Client: The target is PxpB, a 5-oxoprolinase subunit from Pseudomonadota.

Target sequence: MQCTIHRLGELALLCEVPPPATLKCQQRIWAMASRASNWAGVVDVVPGMNNLTLVFGPLADARVLETLLREAWEDSEALVADGKLVDIEVAYGGDDGPDLRDVAKHTGLTPAEVVRRHTAPEYIVYFLGFQPGFAYMGGLDKSLATPRRAEPRMAVPAGSVGIGGEQTGIYPAASPGGWQLLGRTDAALFLPQRDPPTLLAPGDRIRFVASKVRA

Starting minibinder: MSEEEAERFVELFEEFFRLLHNALRSPRPRAALREILEFVERSSDILAEVRRDSDDSVVIHDPPSEDGRPFRTDIVLHIDEEGLRVVNAPEE

Folding the sequences together gives this model.
Amino acid sequence: MQCTIHRLGELALLCEVPPPATLKCQQRIWAMASRASNWAGVVDVVPGMNNLTLVFGPLADARVLETLLREAWEDSEALVADGKLVDIEVAYGGDDGPDLRDVAKHTGLTPAEVVRRHTAPEYIVYFLGFQPGFAYMGGLDKSLATPRRAEPRMAVPAGSVGIGGEQTGIYPAASPGGWQLLGRTDAALFLPQRDPPTLLAPGDRIRFVASKVRA
Amino acid sequence: MSEEEAERFVELFEEFFRLLHNALRSPRPRAALREILEFVERSSDILAEVRRDSDDSVVIHDPPSEDGRPFRTDIVLHIDEEGLRVVNAPEE
Repeated sequence: MQCTIHRLGELALLCEVPPPATLKCQQRIWAMASRASNWAGVVDVVPGMNNLTLVFGPLADARVLETLLREAWEDSEALVADGKLVDIEVAYGGDDGPDLRDVAKHTGLTPAEVVRRHTAPEYIVYFLGFQPGFAYMGGLDKSLATPRRAEPRMAVPAGSVGIGGEQTGIYPAASPGGWQLLGRTDAALFLPQRDPPTLLAPGDRIRFVASKVRA
Repeated sequence: MSEEEAERFVELFEEFFRLLHNALRSPRPRAALREILEFVERSSDILAEVRRDSDDSVVIHDPPSEDGRPFRTDIVLHIDEEGLRVVNAPEE
């Protein structure tokens, strides 16, 4: 429950919490981020997985900011975000999910059972990062946890839905990646012309809806 | 923005992530970070504002909401003894 605060270079502080990632931890991070965005000398506040990075200007007093972070961590109660519910249709298996059978083997489940357990929960977006529209989320059934591929793919298609360790998510754009690919969605996670441009935001809830399953 | 501009944004972000993916595995993390920063600078109307903290630390973040930029991407990069890493997000 304690956070550890470090300097990152000269003008940033990192507040870290030990794994695993939890909704309660993330809700506290959201509360801290909201408060810290108003502090004098703060330039940016970047929530992450089990952490918060505070960027400040050269005239700010880092020791004061560290004290404020520590007090905010101790004082903040969970910030419950009232996000929207987003259904995301996924074509599971086949060419759309080339690793579905390997995940089924690793977990000791049938491909159909993998899909059922992947679609059962409501997932919660913790933060966006790495790629525009890439949502890091909680809620993956631990029985589905599967290590990343030993050798990443050089070109994961946009919309690919995957599992990496205890994480699940959707690649918004084509990129290299090592997650096990269960399926693919045509949902547009990021459109620069849309307002807002990302489909998902922190606090939103997601349901994966199987549009087809090819085991 | 137009459909063509949106496609250009996607292409530039795909290239950015290829560069980032390679940089995270580079035996020369400072050179790799410099390459990323040069790419972002050439594409600054699209990728976001870069705030350089030091030779070893960079924050790439969304501009202020009033700036009119169309997306949010927050990446904290740091070089340590193990190389270049993304601090705020687990590697894919």

Consultant: All the structures and binding outcomes here are computed predictions, not measurements.

Client: What does F17Q+E92P do?

Consultant: Predicted binding is far stronger. At the binder's tail, Pro92 keeps the glutamate's contacts with target Phe130 and Tyr171, adding Phe134, Trp179 and a backbone hydrogen bond with Gly178. A nonpolar ring plausibly suits this aromatic cluster better than a charge. In helix 1, Gln17 gives up target Pro132 but reaches Ser175 and hydrogen-bonds to the Phe130 backbone. Either substitution could be responsible, and both enter the running best.

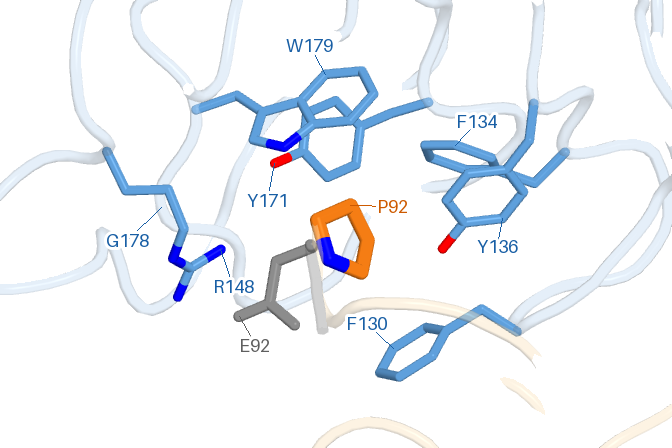
E92P, with the old side chain gray and the new one orange, beside target Phe130, Phe134, Tyr171 and Trp179 in blue. In every panel, a dashed line is a polar contact in that particular model; a bond that most other predictions lack is treated as absent in the text.

Client: How does D53L+D67T fare on top of that?

Consultant: It ranks better, and both are kept. In the binder's first strand, Asp53 hydrogen-bonds to the backbone of target Leu11, whereas leucine lies against the nonpolar Ala12 and Val55. In a binder loop, Thr67 removes a negative charge near target Asp195. Better hydrophobic contact or reduced repulsion could explain the gain.

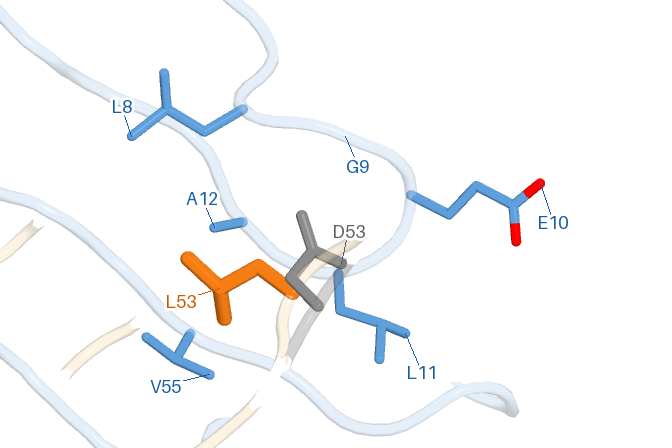
D53L with target Leu11, Ala12 and Val55.

Client: And S57A?

Consultant: The rank hardly moves, so serine stays. Both side chains, in strand 2, only graze target Leu8, which suggests little is at stake there.

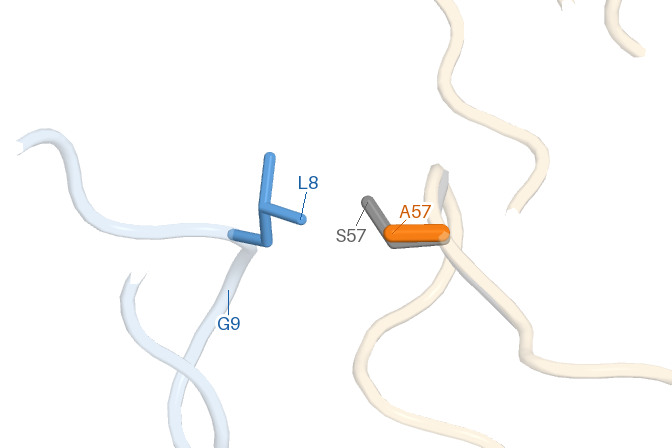
S57A near target Leu8 and Gly9.

Client: What happens with F13N?

Consultant: Predicted binding is stronger, making this the running best. In helix 1, phenylalanine touches target Gln131, Pro132 and Ala173, while asparagine retains only Pro132. The contacts don't explain the gain, though a smaller, polar residue may fit more easily beside this target loop.

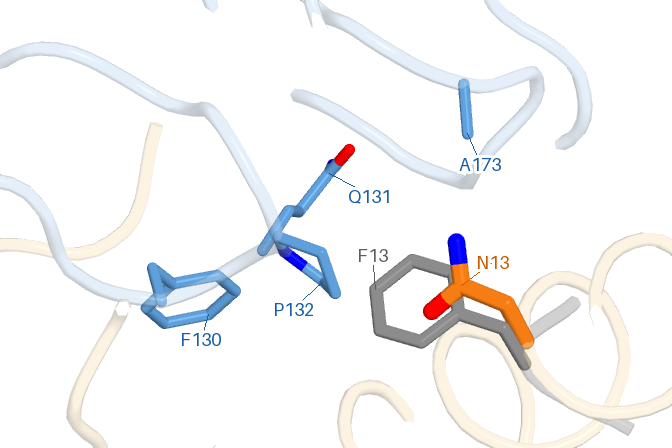
F13N beside target Gln131, Pro132 and Ala173.

Client: Where does Q17E+A89L land?

Consultant: It ranks far worse and is dropped. Binder residue 17 gains a charge and loses target Ser175. In the tail, Ala89 nestles against target Phe127, Gly129 and Tyr136, while leucine exchanges Tyr136 for Phe130. The charge, the bulk or both may be responsible.

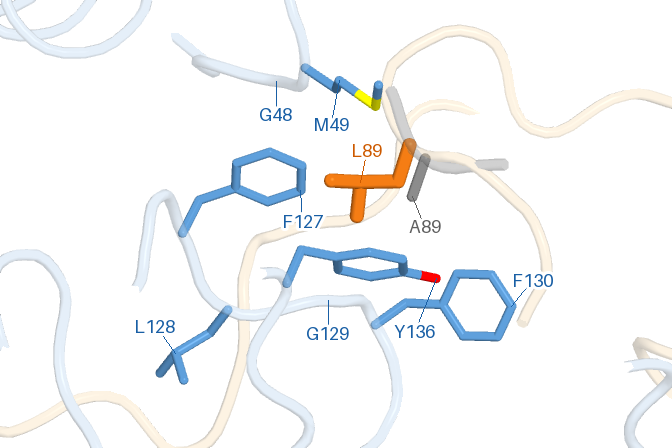
A89L among target Phe127, Gly129, Phe130 and Tyr136.

Client: What about H21F+R52L?

Consultant: Predicted binding is about the same, and neither is kept. Either ring at binder position 21 meets target Pro152, Met154 and Pro176, so histidine's polarity seems dispensable. Binder residue 52 only brushes target Leu11 in both forms.

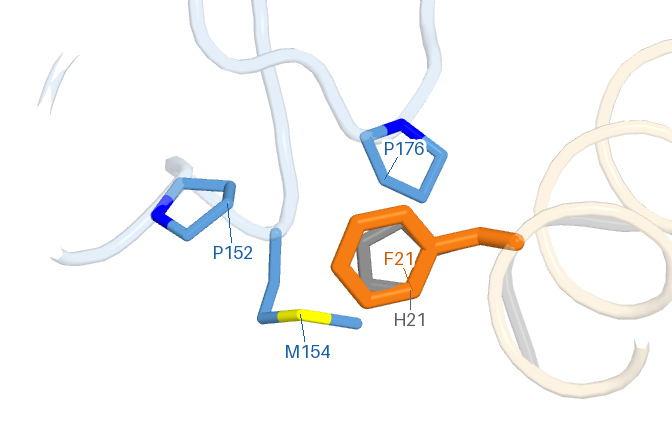
H21F with target Pro152, Met154 and Pro176.

Client: The next step reverses a charge with R72D. What follows?

Consultant: It ranks level with the running best, which stands. This binder loop residue loses its salt bridge to target Asp44, as does binder Arg51. Those bridges apparently contribute little, or new contacts from strand 1 compensate.

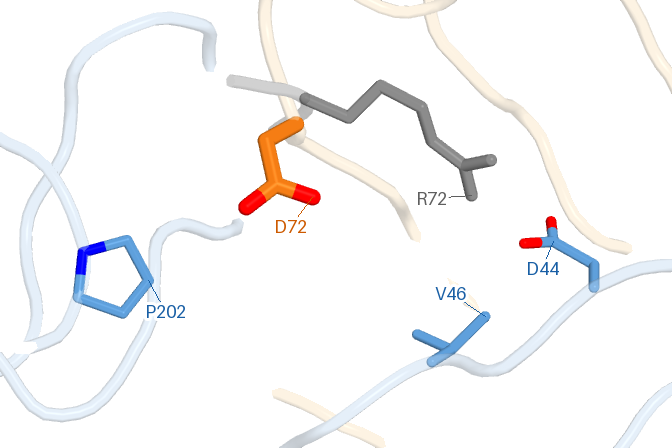
R72D with target Asp44, Val46 and Pro202.

Client: Does L53A change anything?

Consultant: The ranking is essentially unchanged, and leucine stays. Alanine gives up target Ala12 and Val55 but touches Leu11 and forms a backbone hydrogen bond with it. Leucine's bulk therefore seems unnecessary for the earlier gain.

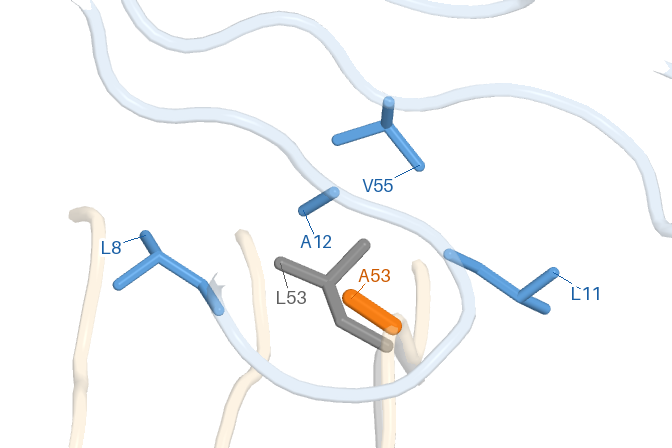
L53A near target Leu11, Ala12 and Val55.

Client: How about E14I?

Consultant: Predicted binding holds steady, so it is not adopted. Glutamate in helix 1 rests against target Ala174, which isoleucine scarcely reaches. The added hydrophobic surface seems to find little to cover.

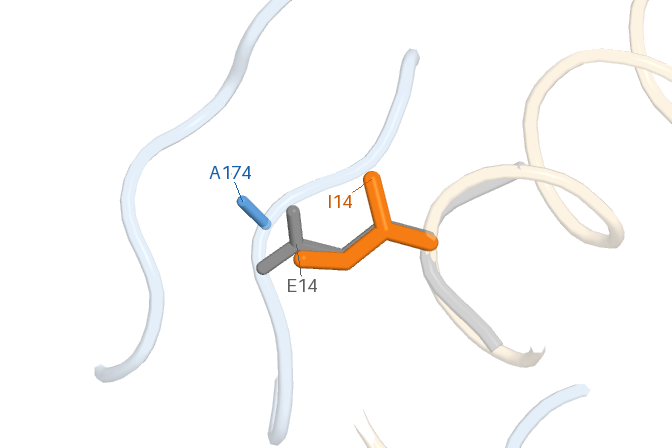
E14I beside target Ala174.

Client: What comes of T67D+D74A?

Consultant: The pair ranks about the same and is set aside. Binder Asp67 again lies near the like-charged target Asp195. In strand 3, Ala74 still touches target Val46 but lacks the aspartate's backbone hydrogen bonds with Leu128 and Phe130. Tolerance of Asp67 hints that removing Asp53 matters more in the earlier pair, although D74A could mask a cost here.

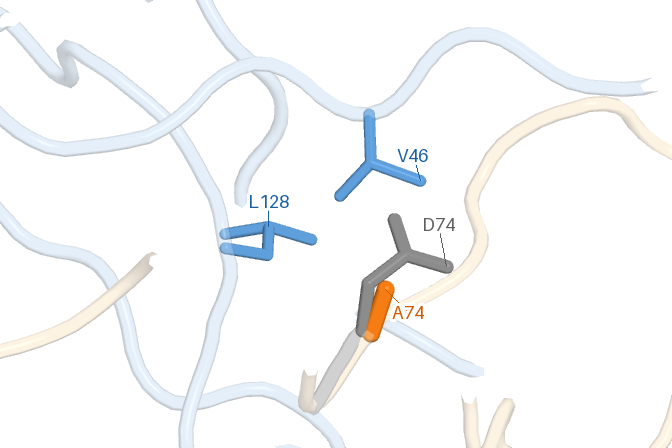
D74A with target Val46 and Leu128.

Client: And R51V?

Consultant: There is no real change in predicted binding, and arginine remains. Valine in strand 1 loses the salt bridge to target Asp44 and most contact with Val55, again suggesting that this bridge is optional.

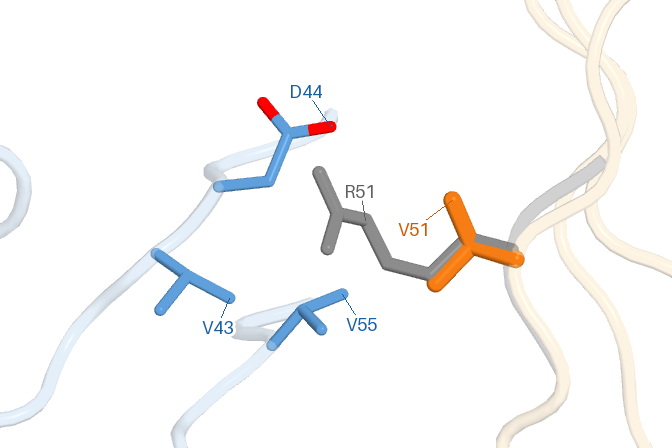
R51V near target Val43, Asp44 and Val55.

Client: What does A89Q do?

Consultant: It ranks worse, so alanine stays. Glutamine keeps target Phe127, Gly129 and Tyr136 as neighbors and even hydrogen-bonds to the Phe130 backbone. However, binder Leu24 loses target Phe130, amid other shifts. The likely reading is that a longer side chain crowds this site and disturbs the surrounding fit.

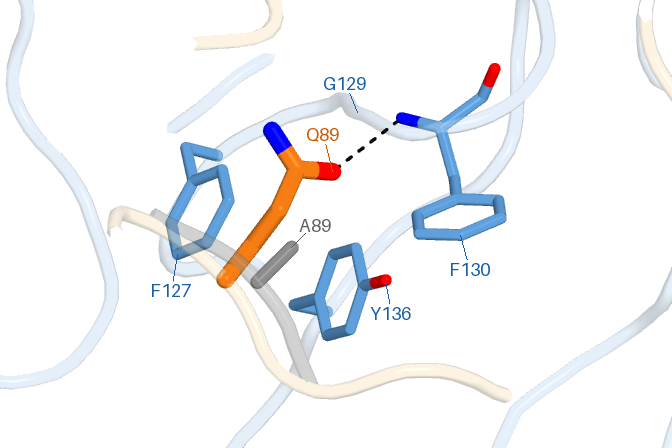
A89Q among target Phe127, Gly129, Phe130 and Tyr136.

Client: And A89G, at the same position?

Consultant: That ranks about level, leaving the running best in place. Glycine only skims target Phe127 and Tyr136, so leaving space seems cheaper than overfilling it. Binder Leu24 loses target Phe130 here too, so that loss alone cannot explain the glutamine result.

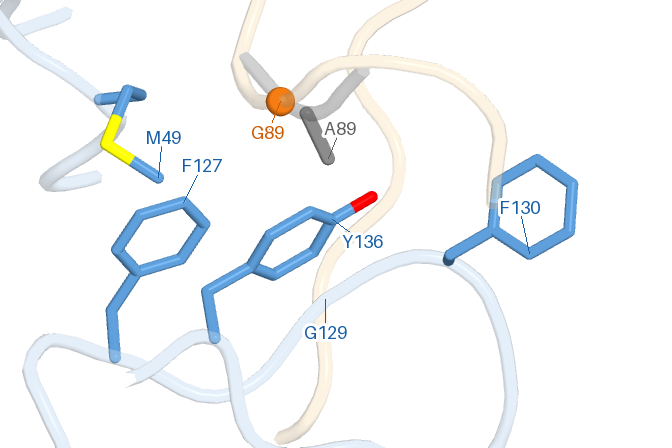
A89G with target Met49, Phe127 and Tyr136.

Client: How does E3D+A89I compare?

Consultant: Predicted binding is weaker, and both are dropped. Asp3 in helix 1 gains a hydrogen bond to target Gln193, while binder Ile89, like leucine, trades target Tyr136 for Phe130. This step doesn't isolate the cause, but it fits the idea of crowding at position 89.

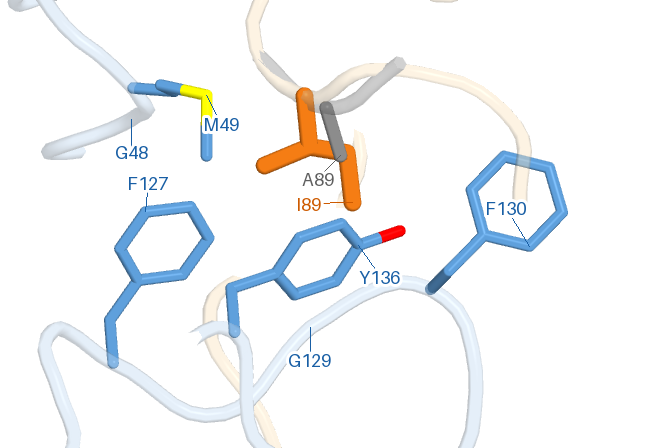
A89I among target Phe127, Gly129, Phe130 and Tyr136.

Client: What about L53F+V86M?

Consultant: It ranks much the same, and neither carries forward. Binder Phe53 adds target Leu8 and Leu11 to leucine's contacts, while Met86 in strand 4 meets target Phe130 just as valine does. The larger hydrophobic side chains bring no evident benefit.

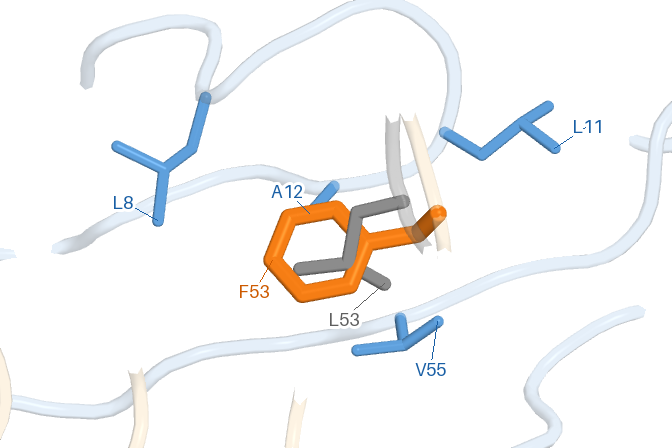
L53F with target Leu8, Leu11, Ala12 and Val55.

Client: And Q17M+H21F?

Consultant: Predicted binding is similar, so the running best stands. Binder Met17 keeps target Gln131 and Ser175 and adds Phe130, while Phe21 has the same partners as histidine. Position 17 apparently does not require an amide.

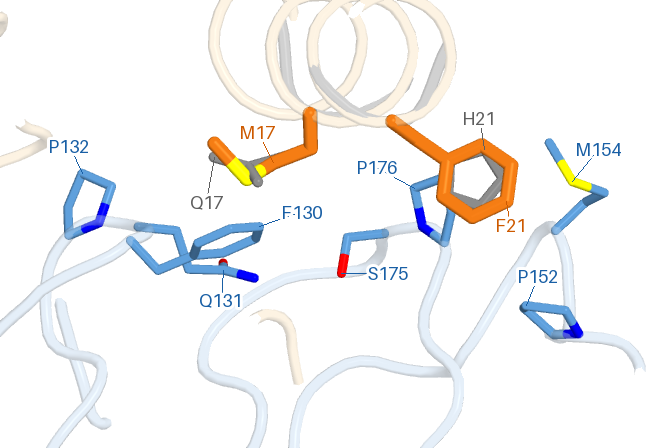
Q17M+H21F with target Phe130, Gln131, Pro152, Met154, Ser175 and Pro176.

Client: Which design is best overall?

Consultant: The one carrying F13N+F17Q+D53L+D67T+E92P. It ranks far better than the start, and its interface is predicted with confidence.

Its sequence: MSEEEAERFVELNEEFQRLLHNALRSPRPRAALREILEFVERSSDILAEVRRLSDDSVVIHDPPSETGRPFRTDIVLHIDEEGLRVVNAPEP

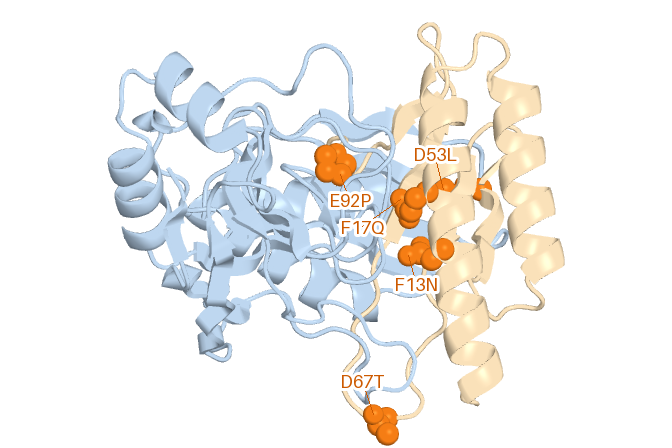
The whole final complex, with the target pale blue, the binder pale orange and the side chains that differ from the start as orange spheres.

Client: So what does this target want from a binder?

Consultant: The predictions favor a tail fitted closely to the target's aromatic residues, with backbone hydrogen bonds along binder residues 87 to 92. They favor proline at 92, tested only together with Gln17, and a small residue, alanine or glycine, at 89. Binder Leu20, Leu24, Ile75 and Val86 provide nonpolar surroundings for target Phe130.

In helix 1, asparagine is preferred to phenylalanine at 13, uncharged glutamine or methionine suits 17, and histidine or phenylalanine serves at 21. Binder position 53 accepts nonpolar residues of various sizes, while the salt bridges to target Asp44 appear optional.

The main thing to avoid is bulk at binder position 89. Less certainly, since the evidence comes from paired substitutions, the predictions also disfavor negative charges at 17, 53 and 92.